# Side-chain substitutions in a minibinder against an Imperialibacter DUF7793 protein

The site on this DUF7793 domain-containing protein from Imperialibacter posed a problem of mixed chemistry. A largely helical stretch of aliphatic and aromatic side chains was bordered by lysines and arginines, so a binder had to cover a nonpolar surface while accommodating charge at its rim. All structures and binding outcomes here were predicted by computer, not measured.

Target sequence: MIENQYIKIWVEDNIMFGYYKVDEVSLEVANHMITTRVEACGEKTYPFLGDVSSVKTITKDARSAFAEGEGIKNMNACALVVGSPVNRLLGNFFLSVSKPTIPTRLFTSQEDALSWLSTFKKEKVD

Starting binder: LNLSPEDFEKLEKALEKAGEKINKMMKQGGISEDERDKIIKKALKKVPPKYRKVLFNMPKKFFQ

Predicted complex (target, then binder):
Amino acid sequence: MIENQYIKIWVEDNIMFGYYKVDEVSLEVANHMITTRVEACGEKTYPFLGDVSSVKTITKDARSAFAEGEGIKNMNACALVVGSPVNRLLGNFFLSVSKPTIPTRLFTSQEDALSWLSTFKKEKVD
Amino acid sequence: LNLSPEDFEKLEKALEKAGEKINKMMKQGGISEDERDKIIKKALKKVPPKYRKVLFNMPKKFFQ
Repeated sequence: MIENQYIKIWVEDNIMFGYYKVDEVSLEVANHMITTRVEACGEKTYPFLGDVSSVKTITKDARSAFAEGEGIKNMNACALVVGSPVNRLLGNFFLSVSKPTIPTRLFTSQEDALSWLSTFKKEKVD
Repeated sequence: LNLSPEDFEKLEKALEKAGEKINKMMKQGGISEDERDKIIKKALKKVPPKYRKVLFNMPKKFFQ
């Protein structure tokens, strides 16, 4: 588990969880969050569940930073838990405009997000 | 926002199609504010008029 002023990151059942602690995400904040997540991954790739229910705004350049490059490094799928159906609508609109290269979906419940992410788990077969 | 689940699904699909069209136009060299707003307004025809102003301003903030 890694935690700073921006994000809390942990792994449970081969899924990486992120709780976003700020209500405004500028590019500077996004870069800190991305660095923290990539550090926590090490050399492994995880499905990622991001709880963004506390986030009110994300700047355009921050959204771009999350959608490509380091923002998706070591992440094979991304499920975002939003605080309301309206935020899900906005988020889905965002995804259709700025399409990330990995599977990405918004949910209003953690249970639904986990169910969807379960199809992206990687387990080593011995 | 108090839309029925069916109306919410219709709106979600319409906004997804609008976003895909905007994405395509952005990749082709850009999109004017007027073109973007027209596409969003068309998607919002799926909701009662009383919600359209609020929903129009939410996607518009995405481009700020």

The binder had 64 residues and three helices. Its first helix ran past target P85, L89, F93 and V97, and its third lay against target L90, F93, F94 and V97. Each round modified the best design so far, and substituted positions always refer to the binder.

## 1. L15→Q, G19→A, F62→Y

Binder L15 rested on target L89 and F93, and G19 grazed target F93, S96 and V97. Binder F62 contacted target R63, F94 and V97, with a backbone hydrogen bond to R63.

Relative to the starting design, these substitutions made a far poorer predicted binder and were discarded. No reliable pose emerged. Polar groups at 15 and 62 may have been costly to bury, or the methyl at 19 may have crowded the interface, but the effects could not be separated.

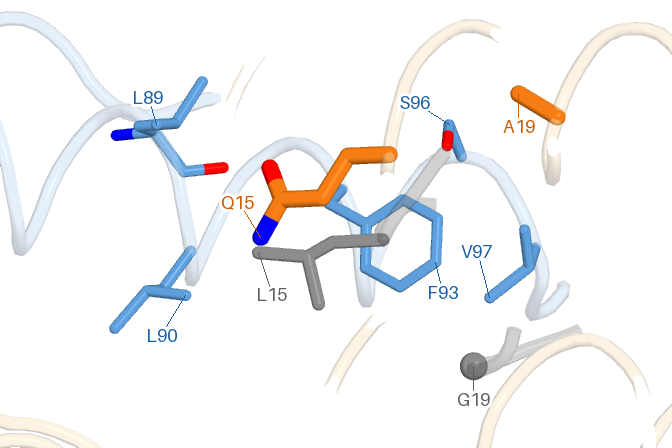
L15→Q and G19→A are shown near target L89, F93 and V97, with old side chains gray, new ones orange and target residues blue. Only one of the repeated predictions is pictured each time, with dashes for its possible hydrogen bonds; the text goes by what most predictions agree on, which may be fewer bonds.

## 2. E12→K, L15→V, E16→Q

Binder E12 formed a salt bridge with target R88 and a hydrogen bond with target N92. Binder L15 covered target L89 and F93, while E16 brushed target S96.

The changes seemed to hurt predicted binding and were dropped. The model again could not place the binder with confidence. Lysine may have been repelled by target R88, and valine, shorter than leucine and less suited to a helix, may have covered the nonpolar surface poorly.

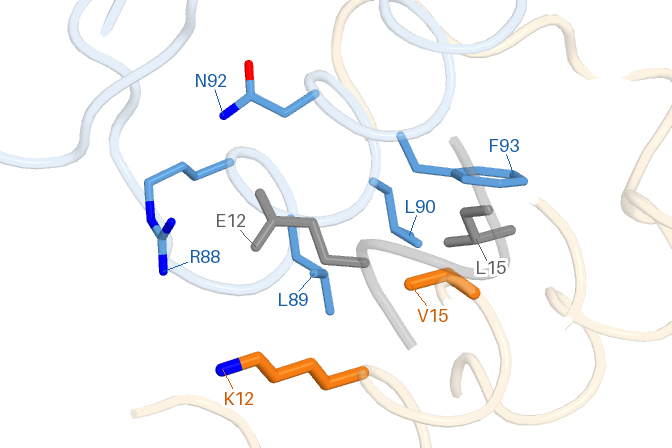
L15→V and E12→K are shown near target R88, L89, N92 and F93.

## 3. E20→G, F63→V

Binder E20 lay against target K99 and formed a salt bridge with it. Binder F63 sat on target F93 and V97.

The pair probably left the binder holding the target less tightly, according to the model, and was not kept. Neither new residue maintained contact. The pose shifted, creating some nonpolar contacts elsewhere but separating binder E12 from target R88 and N92, and binder I22 from target F93. Losing the aromatic ring, the charge pair or both plausibly loosened the fit.

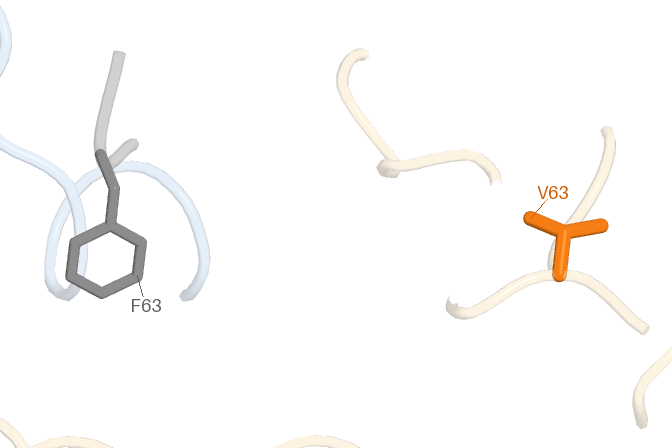
F63→V is shown with the old binder laid onto the new pose, with no target residue close enough to draw.

## 4. P59→L

Binder P59, in the third helix, contacted target L90 and F93.

This substitution was an upgrade to predicted binding and gave a new best design. Leucine kept the same partners, although binder E12 lost its hydrogen bond to target N92 and binder M58 left target V86. The longer side chain may have filled the nonpolar space better, and restoring the backbone NH that proline lacks may have steadied the helix.

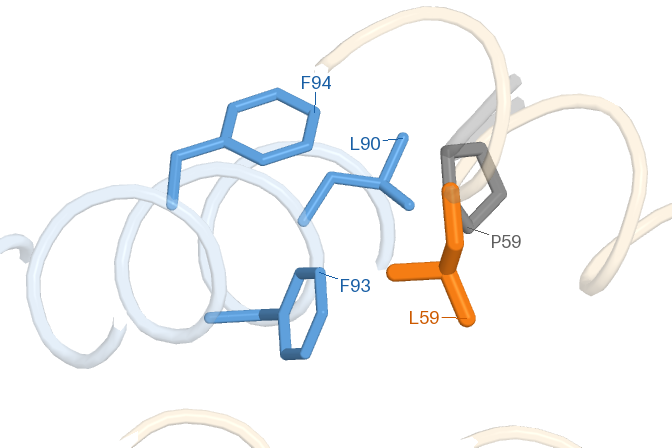
P59→L is shown near target L90, F93 and F94.

## 5. F8→L

In the best design so far, binder F8 lay across target P85, V86 and L89.

The variant was expected to keep about the same affinity and was not adopted. Leucine reached only target P85, while binder F63 gained contact with target F94. The ring's broader coverage apparently offered little net benefit.

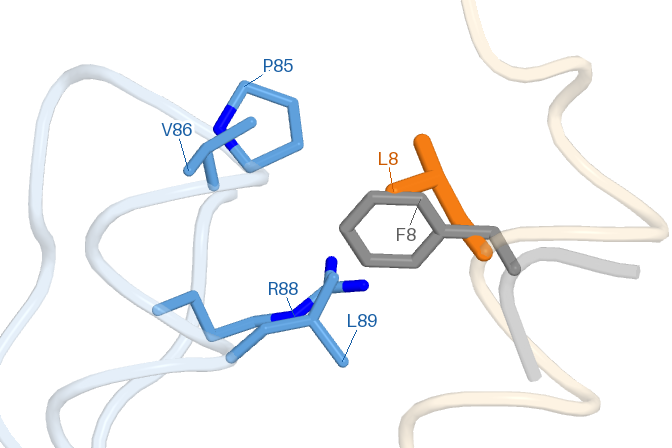
F8→L is shown near target P85, V86, R88 and L89.

## 6. L59→I

Binder L59 was seated against target L90 and F93.

Isoleucine made an equivalent binder in the prediction, so leucine stayed. The same target residues remained in contact, suggesting that this spot tolerated a differently branched side chain of equal size.

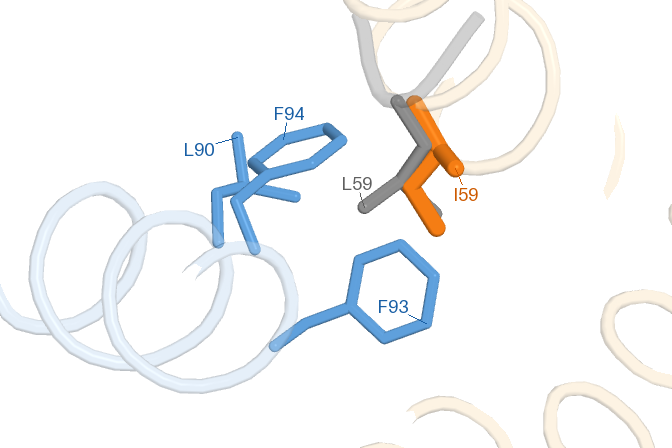
L59→I is shown near target L90, F93 and F94.

## 7. E16→K, M26→L

Binder E16 now formed a salt bridge with target R105, and M26 only skimmed target V97.

The changes seemed to do little to computed binding and were set aside. K16 lost the bridge and just reached target S96, while L26 remained marginal to target V97. The salt bridge appeared dispensable, perhaps because surrounding water weakened it.

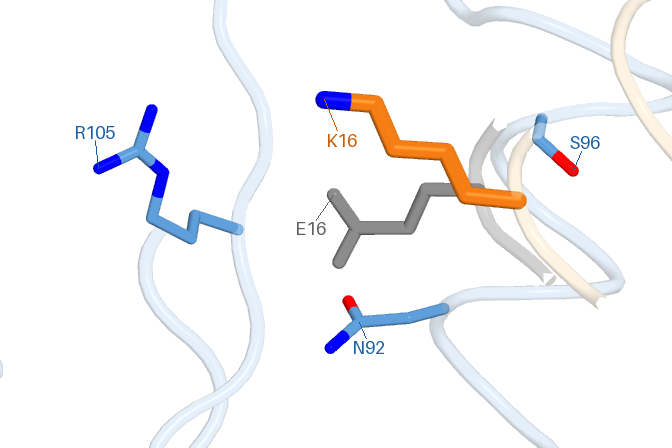
E16→K is shown near target N92, S96 and R105.

## 8. M26→I

Binder M26 made only glancing contact with target V97.

Isoleucine probably left modelled binding about as tight, and methionine was retained. Contact stayed minimal, as it had with leucine, so exchanging these aliphatic side chains likely buried little additional surface.

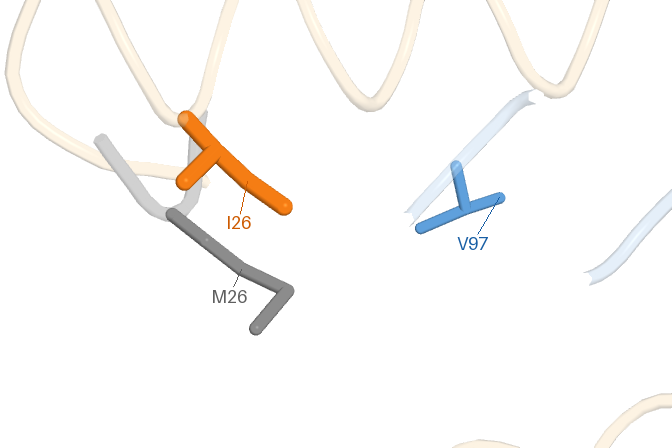
M26→I is shown near target V97.

## 9. L59→M

Binder L59 again started against target L90 and F93.

This was a neutral substitution for predicted binding and was not carried forward. Methionine met the same partners, while binder F8 lost contact with target V86. The similar results for leucine, isoleucine and methionine suggested that nonpolar bulk mattered more here than exact shape.

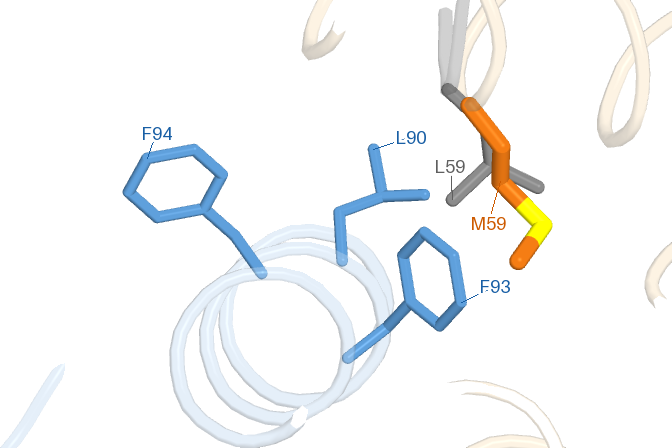
L59→M is shown near target L90, F93 and F94.

## 10. L1→R, M58→S, F62→L

Binder L1 touched target V86, M58 touched target L90, and F62 rested on target F94.

The variant was predicted to retain roughly the same affinity, leaving the best design unchanged. R1 and S58 kept their predecessors' partners, and L62 reached both target F93 and F94. Positions 1 and 58 may have tolerated polar residues, although a gain at 62 could have masked losses there.

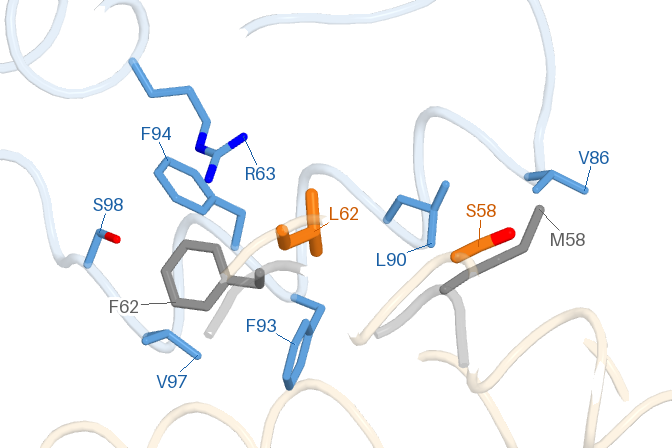
F62→L and M58→S are shown near target V86, L90, F93 and F94.

## 11. N23→R, F62→L

Binder N23 hydrogen-bonded to the backbone of target V97 and contacted V97 and K99. Binder F62 lay on target F94.

Relative to the best design so far, the pair made a better predicted binder and was adopted. L62 contacted target L90, F93 and F94, suggesting a better fit among these residues than the rigid ring had achieved. R23 stayed against target V97 and K99, but lost the hydrogen bond and brought its positive charge near K99. The salt bridge from binder E20 to target K99 also disappeared, as did binder F8's contact with target V86. Leucine offered the more obvious explanation, but neither substitution was tested alone.

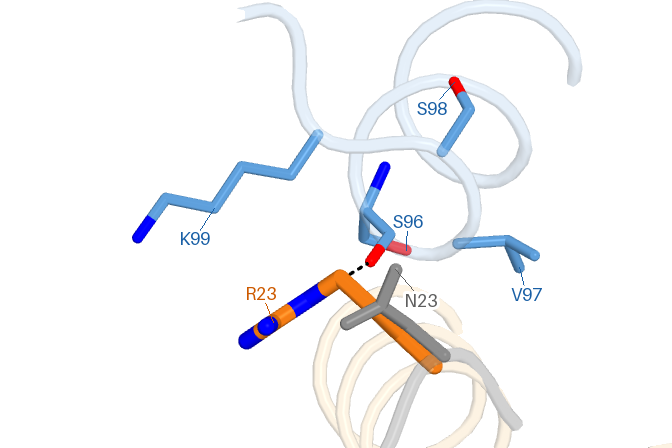
N23→R is shown near target S96, V97, S98 and K99.

## 12. F8→L, M26→Q, P49→A

Binder F8 contacted target P85 and L89, M26 grazed target V97, and P49 had no lasting contact with the target.

The changes seemed to help predicted binding greatly, and all were carried forward. L8 kept the same partners, Q26 hydrogen-bonded to the backbone of target V97, and A49 remained outside the interface. Binder R23 left target K99 and hydrogen-bonded to target S96. Binder A18 gained target F93 and L55 gained target L90, while L62 lost target F93.

Glutamine's amide could make a bond unavailable to the aliphatic residues tried at 26, and alanine may have favored the third helix. F8→L had been neutral alone in an earlier design, which pointed toward the other substitutions without isolating either.

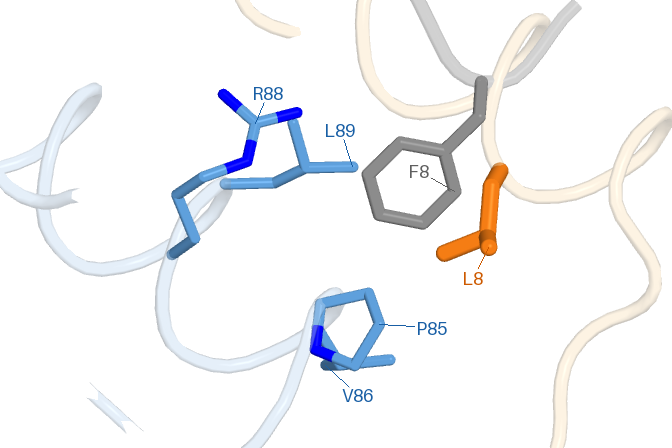
F8→L is shown near target P85, V86, R88 and L89.

## 13. E12→D, Q26→F, L62→M

Binder E12 lay against target L89, and Q26 bonded to the backbone of target V97. Binder L62 contacted target L90 and F94, with its backbone hydrogen-bonded to target R63.

The model indicated that these substitutions probably left binding far weaker, and they were rejected. D12 formed a salt bridge with target R88, and M62 added target F93 to the existing contacts. F26 touched target V97 but could not form the hydrogen bond. Binder R23 returned from target S96 to the like-charged K99, and binder A18 and L55 lost their contacts. These losses plausibly outweighed the new salt bridge.

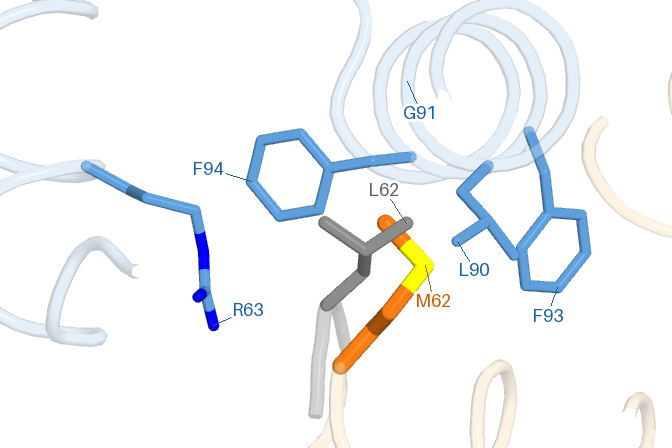
L62→M is shown near target R63, L90, F93 and F94.

## 14. L8→F, M58→I, F63→I

Binder L8 contacted target P85 and L89, M58 met target L90, and F63 spanned target F93, F94 and V97.

The combination was a large downgrade to predicted binding and was discarded. All the new residues kept those partners, F8 added target V86, and binder E16 bridged to target R105. However, binder A18 and I22 lost target F93, and R23 again moved from target S96 toward K99. Changes in side-chain shape may have unseated the first helix, though no single substitution could be blamed.

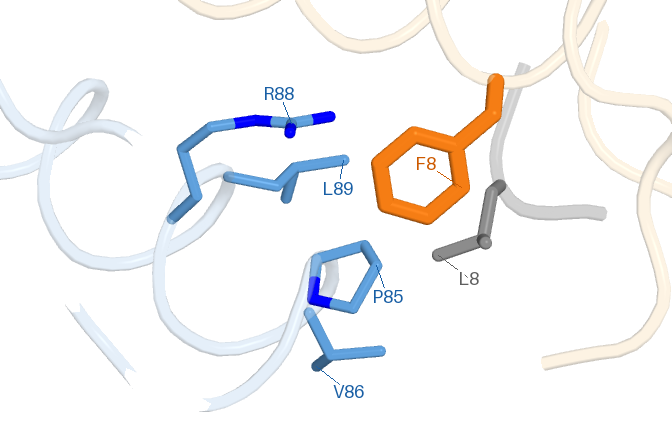
L8→F is shown near target P85, V86, R88 and L89.

## 15. L8→Y, G19→V, L59→I

Binder L8 rested on target P85 and L89, and L59 on target L90 and F93. Binder G19 lay just within reach of target F93, S96 and V97.

The variant was expected to lose much of its affinity and was dropped. Its pose could not be assigned reliably. Since L59→I had been neutral earlier, suspicion fell on tyrosine's bulk and hydroxyl, or on valine crowding the space beside glycine. Round 1 had also enlarged position 19 and lacked a reliable pose, but likewise included other changes.

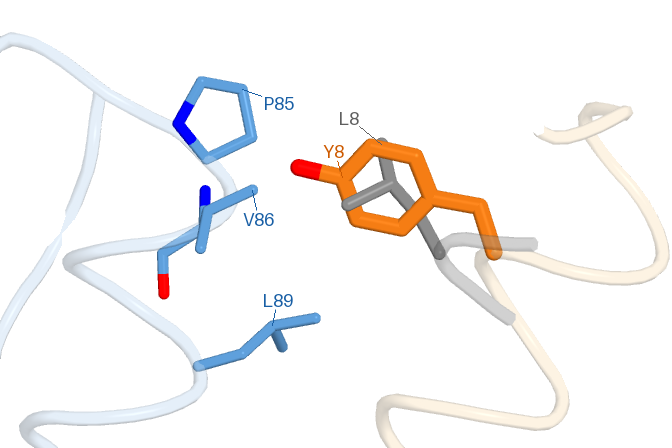
L8→Y is shown near target P85, V86 and L89, with the variant laid onto the earlier design's pose.

## 16. L8→F, M58→L, L59→T

Binder L8 touched target P85 and L89, M58 touched target L90, and L59 bridged target L90 and F93.

Relative to the best design so far, this set made a much poorer predicted binder and was not kept. F8 added target V86 and L58 retained target L90, but T59 reached only target F93. Binder R23 and Q26 lost their hydrogen bonds and A18 lost target F93, despite gains elsewhere that included the bridge from binder E16 to target R105. Threonine was plausibly too small and polar, although the restored ring at 8, shared with round 14, may also have contributed.

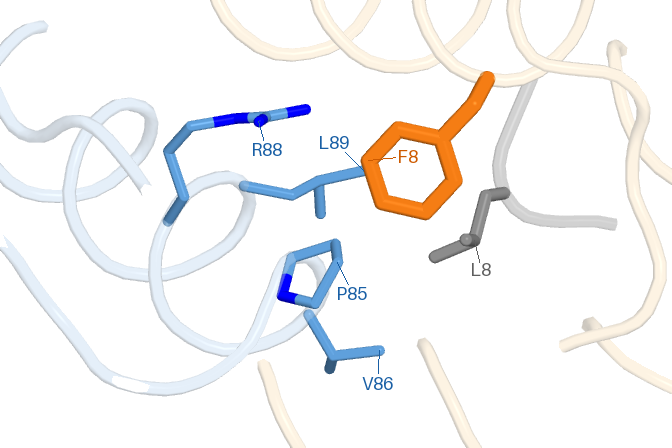
L8→F is shown near target P85, V86, R88 and L89.

## The best design and what the target favored

The best design came from round 12 and carried F8→L, N23→R, M26→Q, P49→A, P59→L and F62→L. It was predicted to bind far better than the starting design, with a confidently modelled interface.

Final binder: LNLSPEDLEKLEKALEKAGEKIRKMQKQGGISEDERDKIIKKALKKVPAKYRKVLFNMLKKLFQ

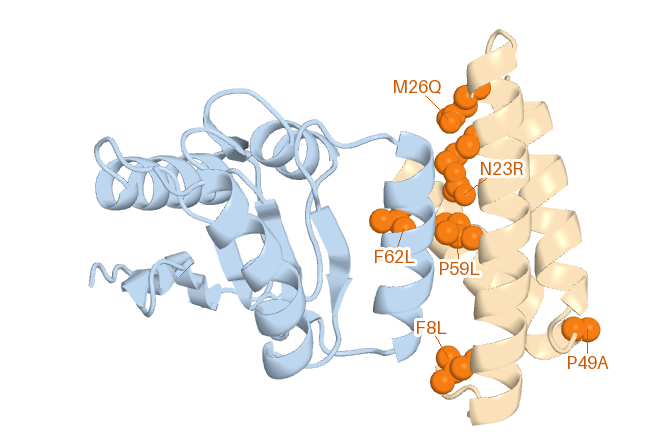
The whole final complex is shown with the target pale blue, the binder pale orange and side chains that differ from the start as orange spheres.

The predictions favored a nonpolar core centered on target F93, which was enclosed by binder L15, A18, I22, I40, L59 and F63. Position 59 suited a sizeable nonpolar residue, with leucine, isoleucine and methionine performing alike. Leucine at 62 covered target L90 and F94, and leucines at 8 and 11 met target L89. At the rim, the favored design used hydrogen bonds: binder R23 to target S96, Q26 to the backbone of target V97, the backbone at 61 and 62 to target R63, and Q64 to target K60.

Proline at 59 was the choice most directly disfavored. Evidence from combined substitutions also argued against replacing L15 or F63, enlarging G19, placing threonine at 59, or giving the best design an aromatic ring at 8 or 26. Added salt bridges to target R88 or R105 did not rescue predicted binding when coverage of target F93 by the first helix and the rim hydrogen bonds were disturbed.